# A nanobody against an Aeromonas diguanylate cyclase

Target, a sensor domain-containing diguanylate cyclase from Aeromonas: MNPQGEVTWLWDRGRVVDRDADGKPLRIMGSHIDITQRKAYEQRLAERANSDALTGLLNRQGFGKAFAQQQHDGAGALLFIDLDDFKGINDQLGHACGDQVLQQMAEWLRLIMPGSALCGRYGGDEFVVHLSRGVSSHALAELADALIGRMQSYVPRPGCSQRVGLSIGIALWEGASLSFRQALEVADQAMYEAKARGKRAWHLLRV

Starting nanobody: QVQLVESGGGLVQPGRSLRLSCAASGYIFRFSYFAWYRQAPGKQRELVASISFDDYTDYADSVKGRFTISRDNGKNTVYLQMNSLKPEDTAVYYCNVGRFDYWGQGTQVTVSS

This is the structural model for those sequences.
Amino acid sequence: MNPQGEVTWLWDRGRVVDRDADGKPLRIMGSHIDITQRKAYEQRLAERANSDALTGLLNRQGFGKAFAQQQHDGAGALLFIDLDDFKGINDQLGHACGDQVLQQMAEWLRLIMPGSALCGRYGGDEFVVHLSRGVSSHALAELADALIGRMQSYVPRPGCSQRVGLSIGIALWEGASLSFRQALEVADQAMYEAKARGKRAWHLLRV
Amino acid sequence: QVQLVESGGGLVQPGRSLRLSCAASGYIFRFSYFAWYRQAPGKQRELVASISFDDYTDYADSVKGRFTISRDNGKNTVYLQMNSLKPEDTAVYYCNVGRFDYWGQGTQVTVSS
Repeated sequence: MNPQGEVTWLWDRGRVVDRDADGKPLRIMGSHIDITQRKAYEQRLAERANSDALTGLLNRQGFGKAFAQQQHDGAGALLFIDLDDFKGINDQLGHACGDQVLQQMAEWLRLIMPGSALCGRYGGDEFVVHLSRGVSSHALAELADALIGRMQSYVPRPGCSQRVGLSIGIALWEGASLSFRQALEVADQAMYEAKARGKRAWHLLRV
Repeated sequence: QVQLVESGGGLVQPGRSLRLSCAASGYIFRFSYFAWYRQAPGKQRELVASISFDDYTDYADSVKGRFTISRDNGKNTVYLQMNSLKPEDTAVYYCNVGRFDYWGQGTQVTVSS
């Protein structure tokens, strides 16, 4: 029995004396209602502050906070992902289409990344992923190739010839303790190299 | 769209083995994060085993050393080898991909003396 949340307002020791607009108890005999609703409200505020509303991934603030809170055992990877020509998609196909591209990217990240990974939308067309364990450079290279290929074949709107590319910068470390800022600086440098090679590419830098 | 079909469940005696299969259709199978969950009657669904894009595996404590998750990318299939089965393993077993986005229909495993 979970005494918290929606089910707990029908407890055997309480009776409802008031309800909100959704029919949930506002006041039961005793103090349990106040605690439950306050905790739910605080949780919703934290989720809004730390999550991107469009994609459901962590936002910039939430990602940095989650990274700082994780236990780091000296190995990890940070992928910094940028959608090539995303402004062009918005300008030519409309912001609704651009939003669908972002949501599609988020869905692919959810399909691929383990539950322990941090996934975030860091900017308008930028995504960030952190793996808090060792991963081989070969596995990361294969993943990056697959993501780039998948976005290259993605059709933003039926009948459209326009495509969105991905540039991916990867920071990989072992035996080191990096702050998020340090890891992102390395991944951003790798991203610069990927773009210098003509975009739709990845580059990996070891720390 | 990803579709998942589990098979291989059944009724077995304690100490025996079963191999569950999850046939996946869809496109990012090789790199997808797969998990097996189970749900016993009256209980919440719980994680049993998972396998990441780089073949890193993780297991619930209750099944470590007895269960093995694996995948065959050529067949788009994920497996759960269940050895030394116990009555406590009785549950409906579900294949999952996408951090809860896609679920199979489940396959019943019953371990009964």

The target site combined a hydrophobic patch (Leu111, Ile112, Leu131, Val135, Ala139, Leu143), a loop around Pro114, and charged residues including Glu107, Arg110, Arg133 and Arg150. The nanobody engaged it with all three binding loops, CDR1 to CDR3. Numbering is sequential along each chain and follows no antibody scheme.

All structures and binding outcomes here were computed, not measured. Each round mutated the running best, initially the starting nanobody.

## Round 1: D54E

Relative to the running best, D54E was predicted to bind far worse. In CDR2, Asp54 had formed a salt bridge with target Arg133 and rested against Val135. Glutamate kept the charge but gave no reliable pose, suggesting that side-chain length mattered.

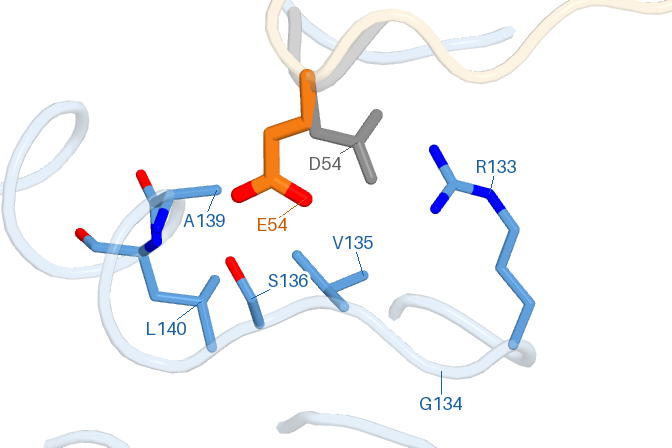
D54E overlaid on the earlier pose near target Arg133 and Val135, with the old side chain gray, the new orange and target residues blue. Only one of the repeated predictions is pictured each time, with dashes for its possible hydrogen bonds; the text follows the consensus of the predictions, so the two can differ.

## Round 2: F31V

Applied to the running best, F31V was predicted to strongly disfavor binding. Phe31 of CDR1 had lain against target Ile112, Glu142, Leu143 and Ala146. Valine, though hydrophobic, was probably too small to span that surface, and the binder's placement became uncertain.

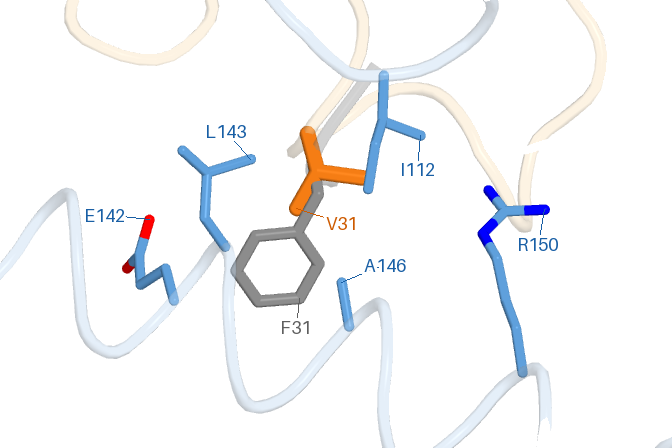
F31V beside target Ile112, Glu142, Leu143 and Ala146.

## Round 3: F31V/Y33W/R99Y

F31V/Y33W/R99Y greatly weakened the modelled association, leaving no dependable pose. Binder Tyr33 had touched target Met113 and Pro114, while binder Arg99 had hydrogen-bonded to their backbone and that of Ala117. Since F31V was damaging alone, the other mutations could not be judged.

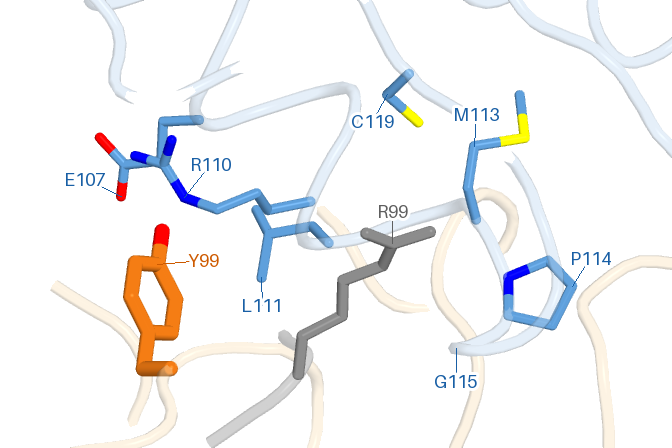
R99Y overlaid on the earlier pose near target Arg110, Met113, Pro114 and Gly115.

## Round 4: V97W

V97W was computed to be highly unfavorable for binding. Val97 of CDR3 had nestled against target Leu111. No convincing complex emerged with tryptophan, perhaps because its indole needed more room than was available.

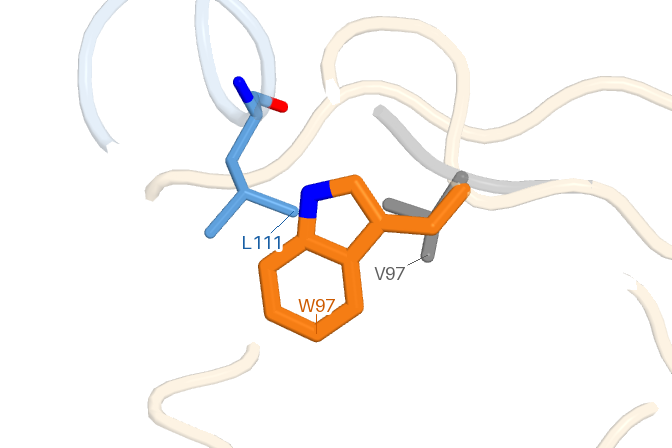
V97W overlaid on the earlier pose beside target Leu111.

## Round 5: S52I/F53M/G98M

With S52I/F53M/G98M applied, contact with the target was expected to weaken sharply. Binder Phe53 had sat among target Ile112, Leu131, Val135, Ala139 and Leu143, whereas Ser52 and Gly98 of the binder only grazed the site. Either losing the ring or enlarging the small residues could have unsettled the pose.

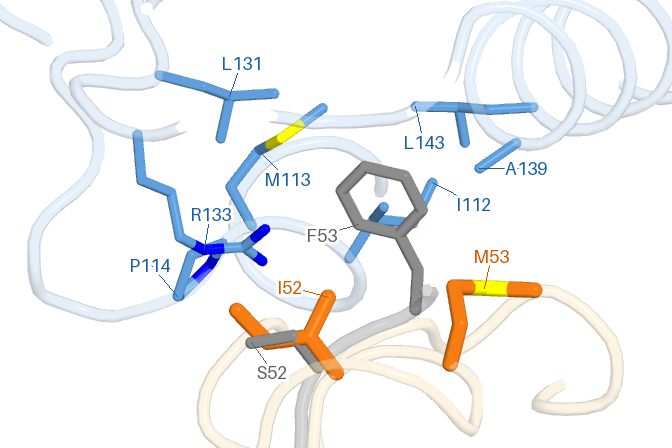
F53M and S52I overlaid on the earlier pose near target Ile112, Pro114, Arg133 and Leu143.

## Round 6: Y33D

Relative to the running best, Y33D was predicted to bind far worse. Tyr33 of CDR1 had shared a backbone hydrogen bond with target Leu111 and packed against Met113 and Pro114. Aspartate could in principle keep that bond, so the lack of a clear pose more likely reflected lost packing or added charge.

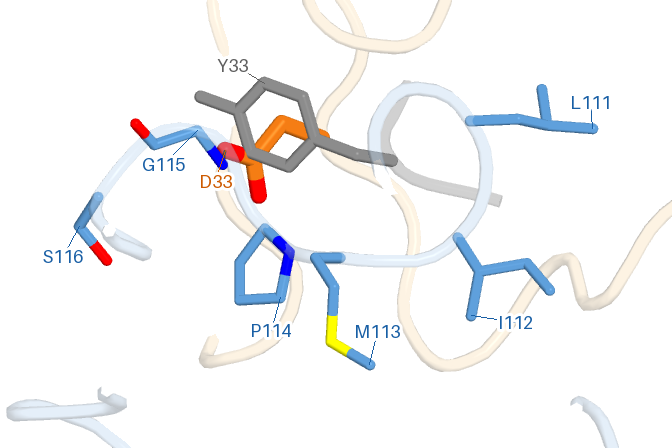
Y33D beside target Leu111, Met113 and Pro114.

## Round 7: S32A/S52D/Y56S

Applied to the running best, S32A/S52D/Y56S strongly disfavored predicted binding, and no trustworthy pose remained. Both binder serines had made only glancing contact, while binder Tyr56 had leaned on target Arg133. Aromatic rings pair well with arginine, but the loss of this one was not tested separately.

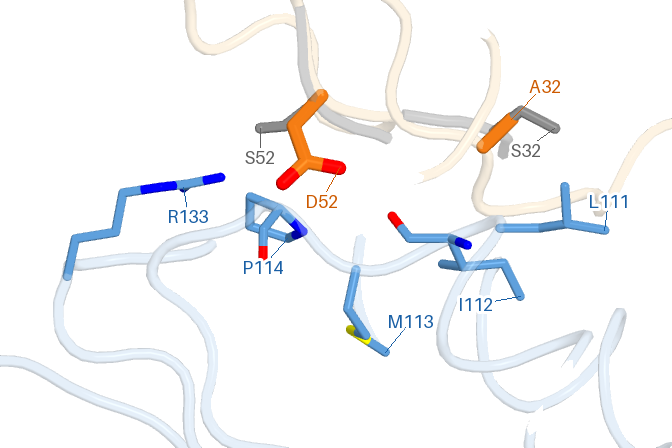
S52D and S32A overlaid on the earlier pose near target Leu111, Ile112, Pro114 and Arg133.

## Round 8: D101W

D101W scarcely altered the modelled association and was not kept. In CDR3, the salt bridge from Asp101 to target Arg110 gave way to tryptophan packing against the same arginine. Binder Val2 gained contact with target Leu111, and binder Arg99 lost its packing with Arg110. The gains may have offset the losses, or the bridge contributed little.

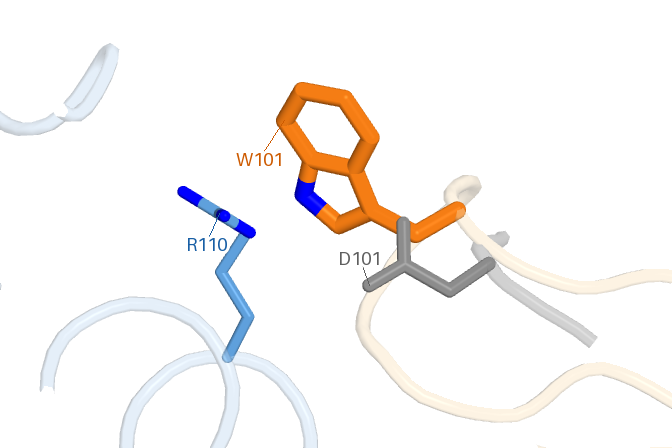
D101W beside target Arg110.

## Round 9: D54N

D54N was predicted to be highly unfavorable for binding, with no settled pose. Asparagine matched binder Asp54 in size but lacked the charge for a salt bridge to target Arg133. Together with D54E, this suggested a need for both negative charge and short reach.

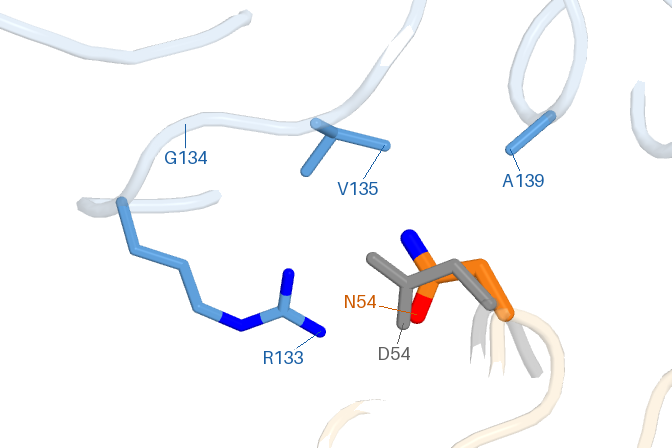
D54N overlaid on the earlier pose near target Arg133 and Val135.

## Round 10: D58E

With D58E applied, binding was expected to strengthen, and the variant became the running best. Neither aspartate nor glutamate at this CDR2 position touched the target consistently, so the contacts did not explain the gain.

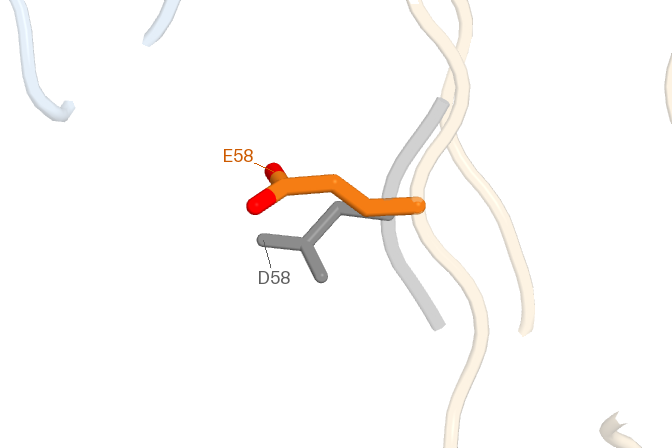
D58E, with no target residue close enough to be drawn.

## Round 11: G98P

Relative to the running best, now carrying D58E, G98P was predicted to bind far worse. Gly98 of CDR3 had only brushed target Arg110 and Leu111. Proline restricts the backbone and removes its amide hydrogen, so a distorted loop might explain the uncertain pose.

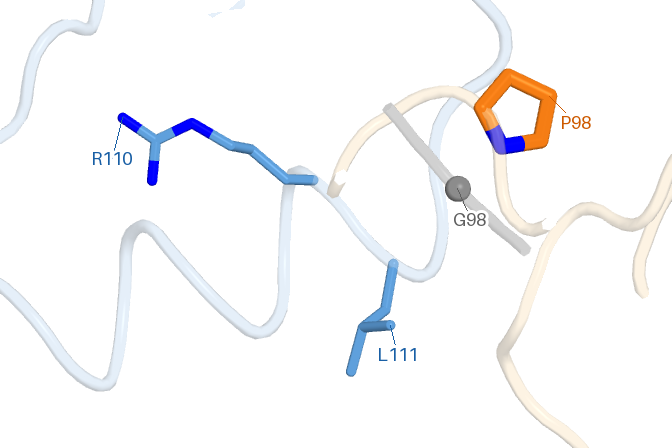
G98P overlaid on the earlier pose near target Arg110 and Leu111.

## Round 12: Y33F/F53D/V97G

Applied to the running best, Y33F/F53D/V97G was computed to heavily disfavor binding and yielded no credible pose. The binder lost the Tyr33 hydroxyl and the Val97 side chain that had met target Leu111, and gained a charge where Phe53 had faced the hydrophobic patch. Burying that charge would be costly, though no single mutation could be blamed.

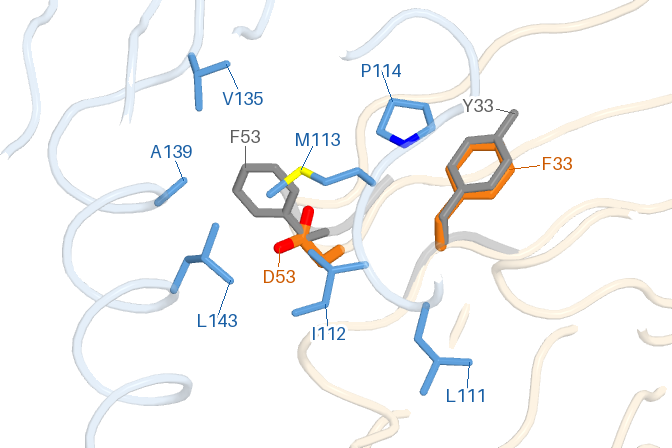
F53D and Y33F overlaid on the earlier pose near target Ile112, Pro114, Val135 and Leu143.

## Round 13: F53A

F53A greatly weakened the predicted association, and the binder could not be placed reliably. This round isolated binder Phe53: a methyl group presumably could not fill the space its ring had occupied among target Ile112, Leu131, Val135, Ala139 and Leu143.

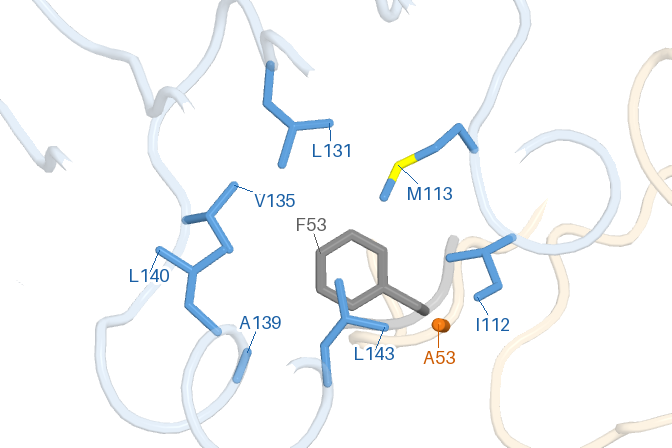
F53A among target Ile112, Leu131, Val135, Ala139 and Leu143.

## Round 14: F100N

F100N was favorable for predicted binding and joined D58E in the running best. Phe100 of CDR3 had pressed against target Glu107, Arg110 and Leu111, whereas asparagine made no lasting contact. Binder Tyr33, Phe53 and Asp101 gained packing with target Gly115, Pro114 and Arg110, respectively, while binder Asp54 lost target Val135. Removing the ring may have let the loops settle differently.

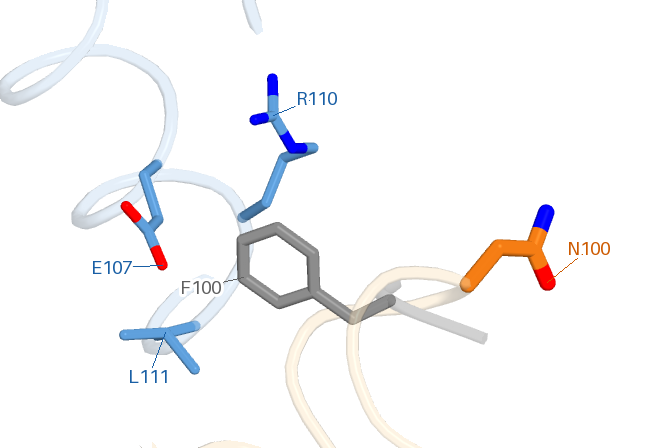
F100N near target Glu107, Arg110 and Leu111.

## Round 15: Y27F/G98R/R99W

With Y27F/G98R/R99W applied, contact with the target was expected to weaken severely, and no well-defined pose was found. Binder Tyr27 had rested on target Arg150, and binder Arg99 had hydrogen-bonded to the backbone of target Pro114 and Ala117. Bulky replacements at positions 98 and 99 may have crowded CDR3, but their effects were not separated.

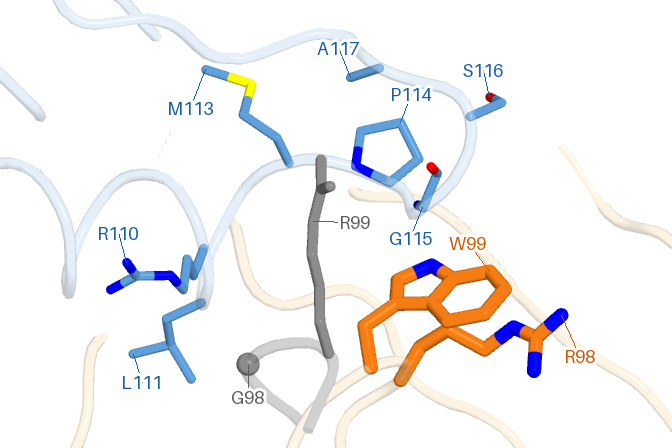
R99W and G98R near target Arg110, Leu111, Pro114 and Ala117.

## Round 16: Y27D/S32M/R99K

Relative to the running best, Y27D/S32M/R99K was predicted to bind better, and all three mutations were carried forward. In CDR1, Asp27 kept the packing with target Arg150 and added a salt bridge, while binder Met32 packed against target Leu111, which serine had only skimmed. Binder Lys99 gave up arginine's hydrogen bonds and merely grazed target Gly115.

Binder Ile28 and Asp54 picked up packing with target Leu111 and Val135, respectively, and the packing gained in round 14 disappeared. The new charge pair and hydrophobic contacts plausibly outweighed the losses, although credit belonged to the set.

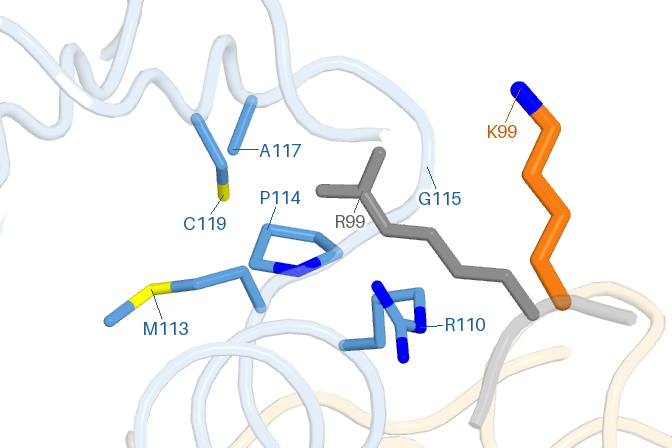
R99K near target Pro114, Gly115 and Ala117.

## Round 17: Y102T

Applied to the running best, Y102T was predicted to be roughly binding-neutral and was not kept. Tyr102 of CDR3 had hydrogen-bonded to target Glu107 and lain against Leu111; threonine held neither contact. Binder Phe31 also lost target Ile112, and binder Asp101 its salt bridge. In possible compensation, binder Lys99 gained hydrogen bonds to the backbone of target Arg110 and Ala117, and packing with Pro114.

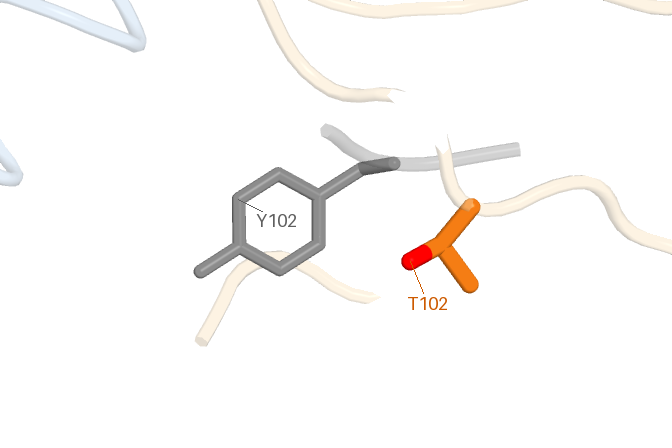
Y102T, with the old binder overlaid on the new pose and no target residue close enough to be drawn.

## Round 18: Y33D/Y56L/Y102S

Y33D/Y56L/Y102S greatly weakened the computed association and left the pose in doubt. It removed the binder rings that had met target Met113, Pro114, Arg133 and Leu111. Y33D, already damaging alone in the starting design, may have been sufficient.

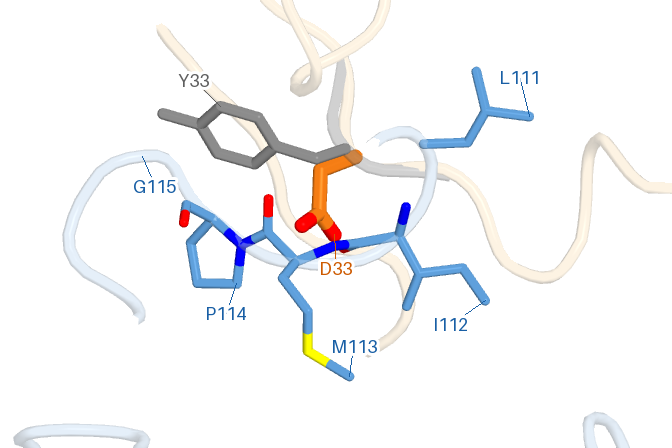
Y33D overlaid on the earlier pose near target Leu111, Met113 and Pro114.

## The final design and what the target wants

The best design came from round 16 and carried Y27D/S32M/D58E/R99K/F100N. It was predicted to bind far better than the start, with a confidently modelled interface.

Final nanobody: QVQLVESGGGLVQPGRSLRLSCAASGDIFRFMYFAWYRQAPGKQRELVASISFDDYTEYADSVKGRFTISRDNGKNTVYLQMNSLKPEDTAVYYCNVGKNDYWGQGTQVTVSS

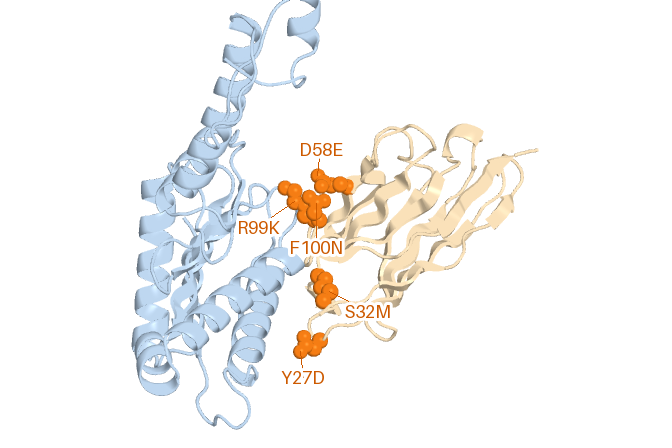
The final complex, with the target pale blue, the binder pale orange and side chains that differ from the start as orange spheres.

The predictions favored an aromatic core on the binder: Phe31 and Phe53 on the hydrophobic surface around target Ile112 and Leu143, and Tyr33 against the target's Met113 and Pro114. Opposite target Arg133 they favored the binder's short, charged Asp54, accompanied by Tyr56 and by Ser52, which hydrogen-bonded to that arginine in the final model. Target Leu111 was better served by a compact valine than by tryptophan at binder position 97.

Around this core, the predictions favored the binder's Asp27, Met32 and Lys99 as a group, bringing an acid to target Arg150 and a flexible hydrophobic chain to Leu111. They also preferred binder Glu58 and Asn100, though neither held a steady contact. Positions 101 and 102 each tolerated the single substitution tried.

The changes to avoid, according to the predictions, were shrinking binder Phe31 or Phe53, putting aspartate at 33, lengthening or neutralizing Asp54, and placing tryptophan at 97 or proline at 98. Every variant that replaced Ser52 or Tyr56 also fared poorly, but always alongside other mutations, so the case for keeping those two was less certain.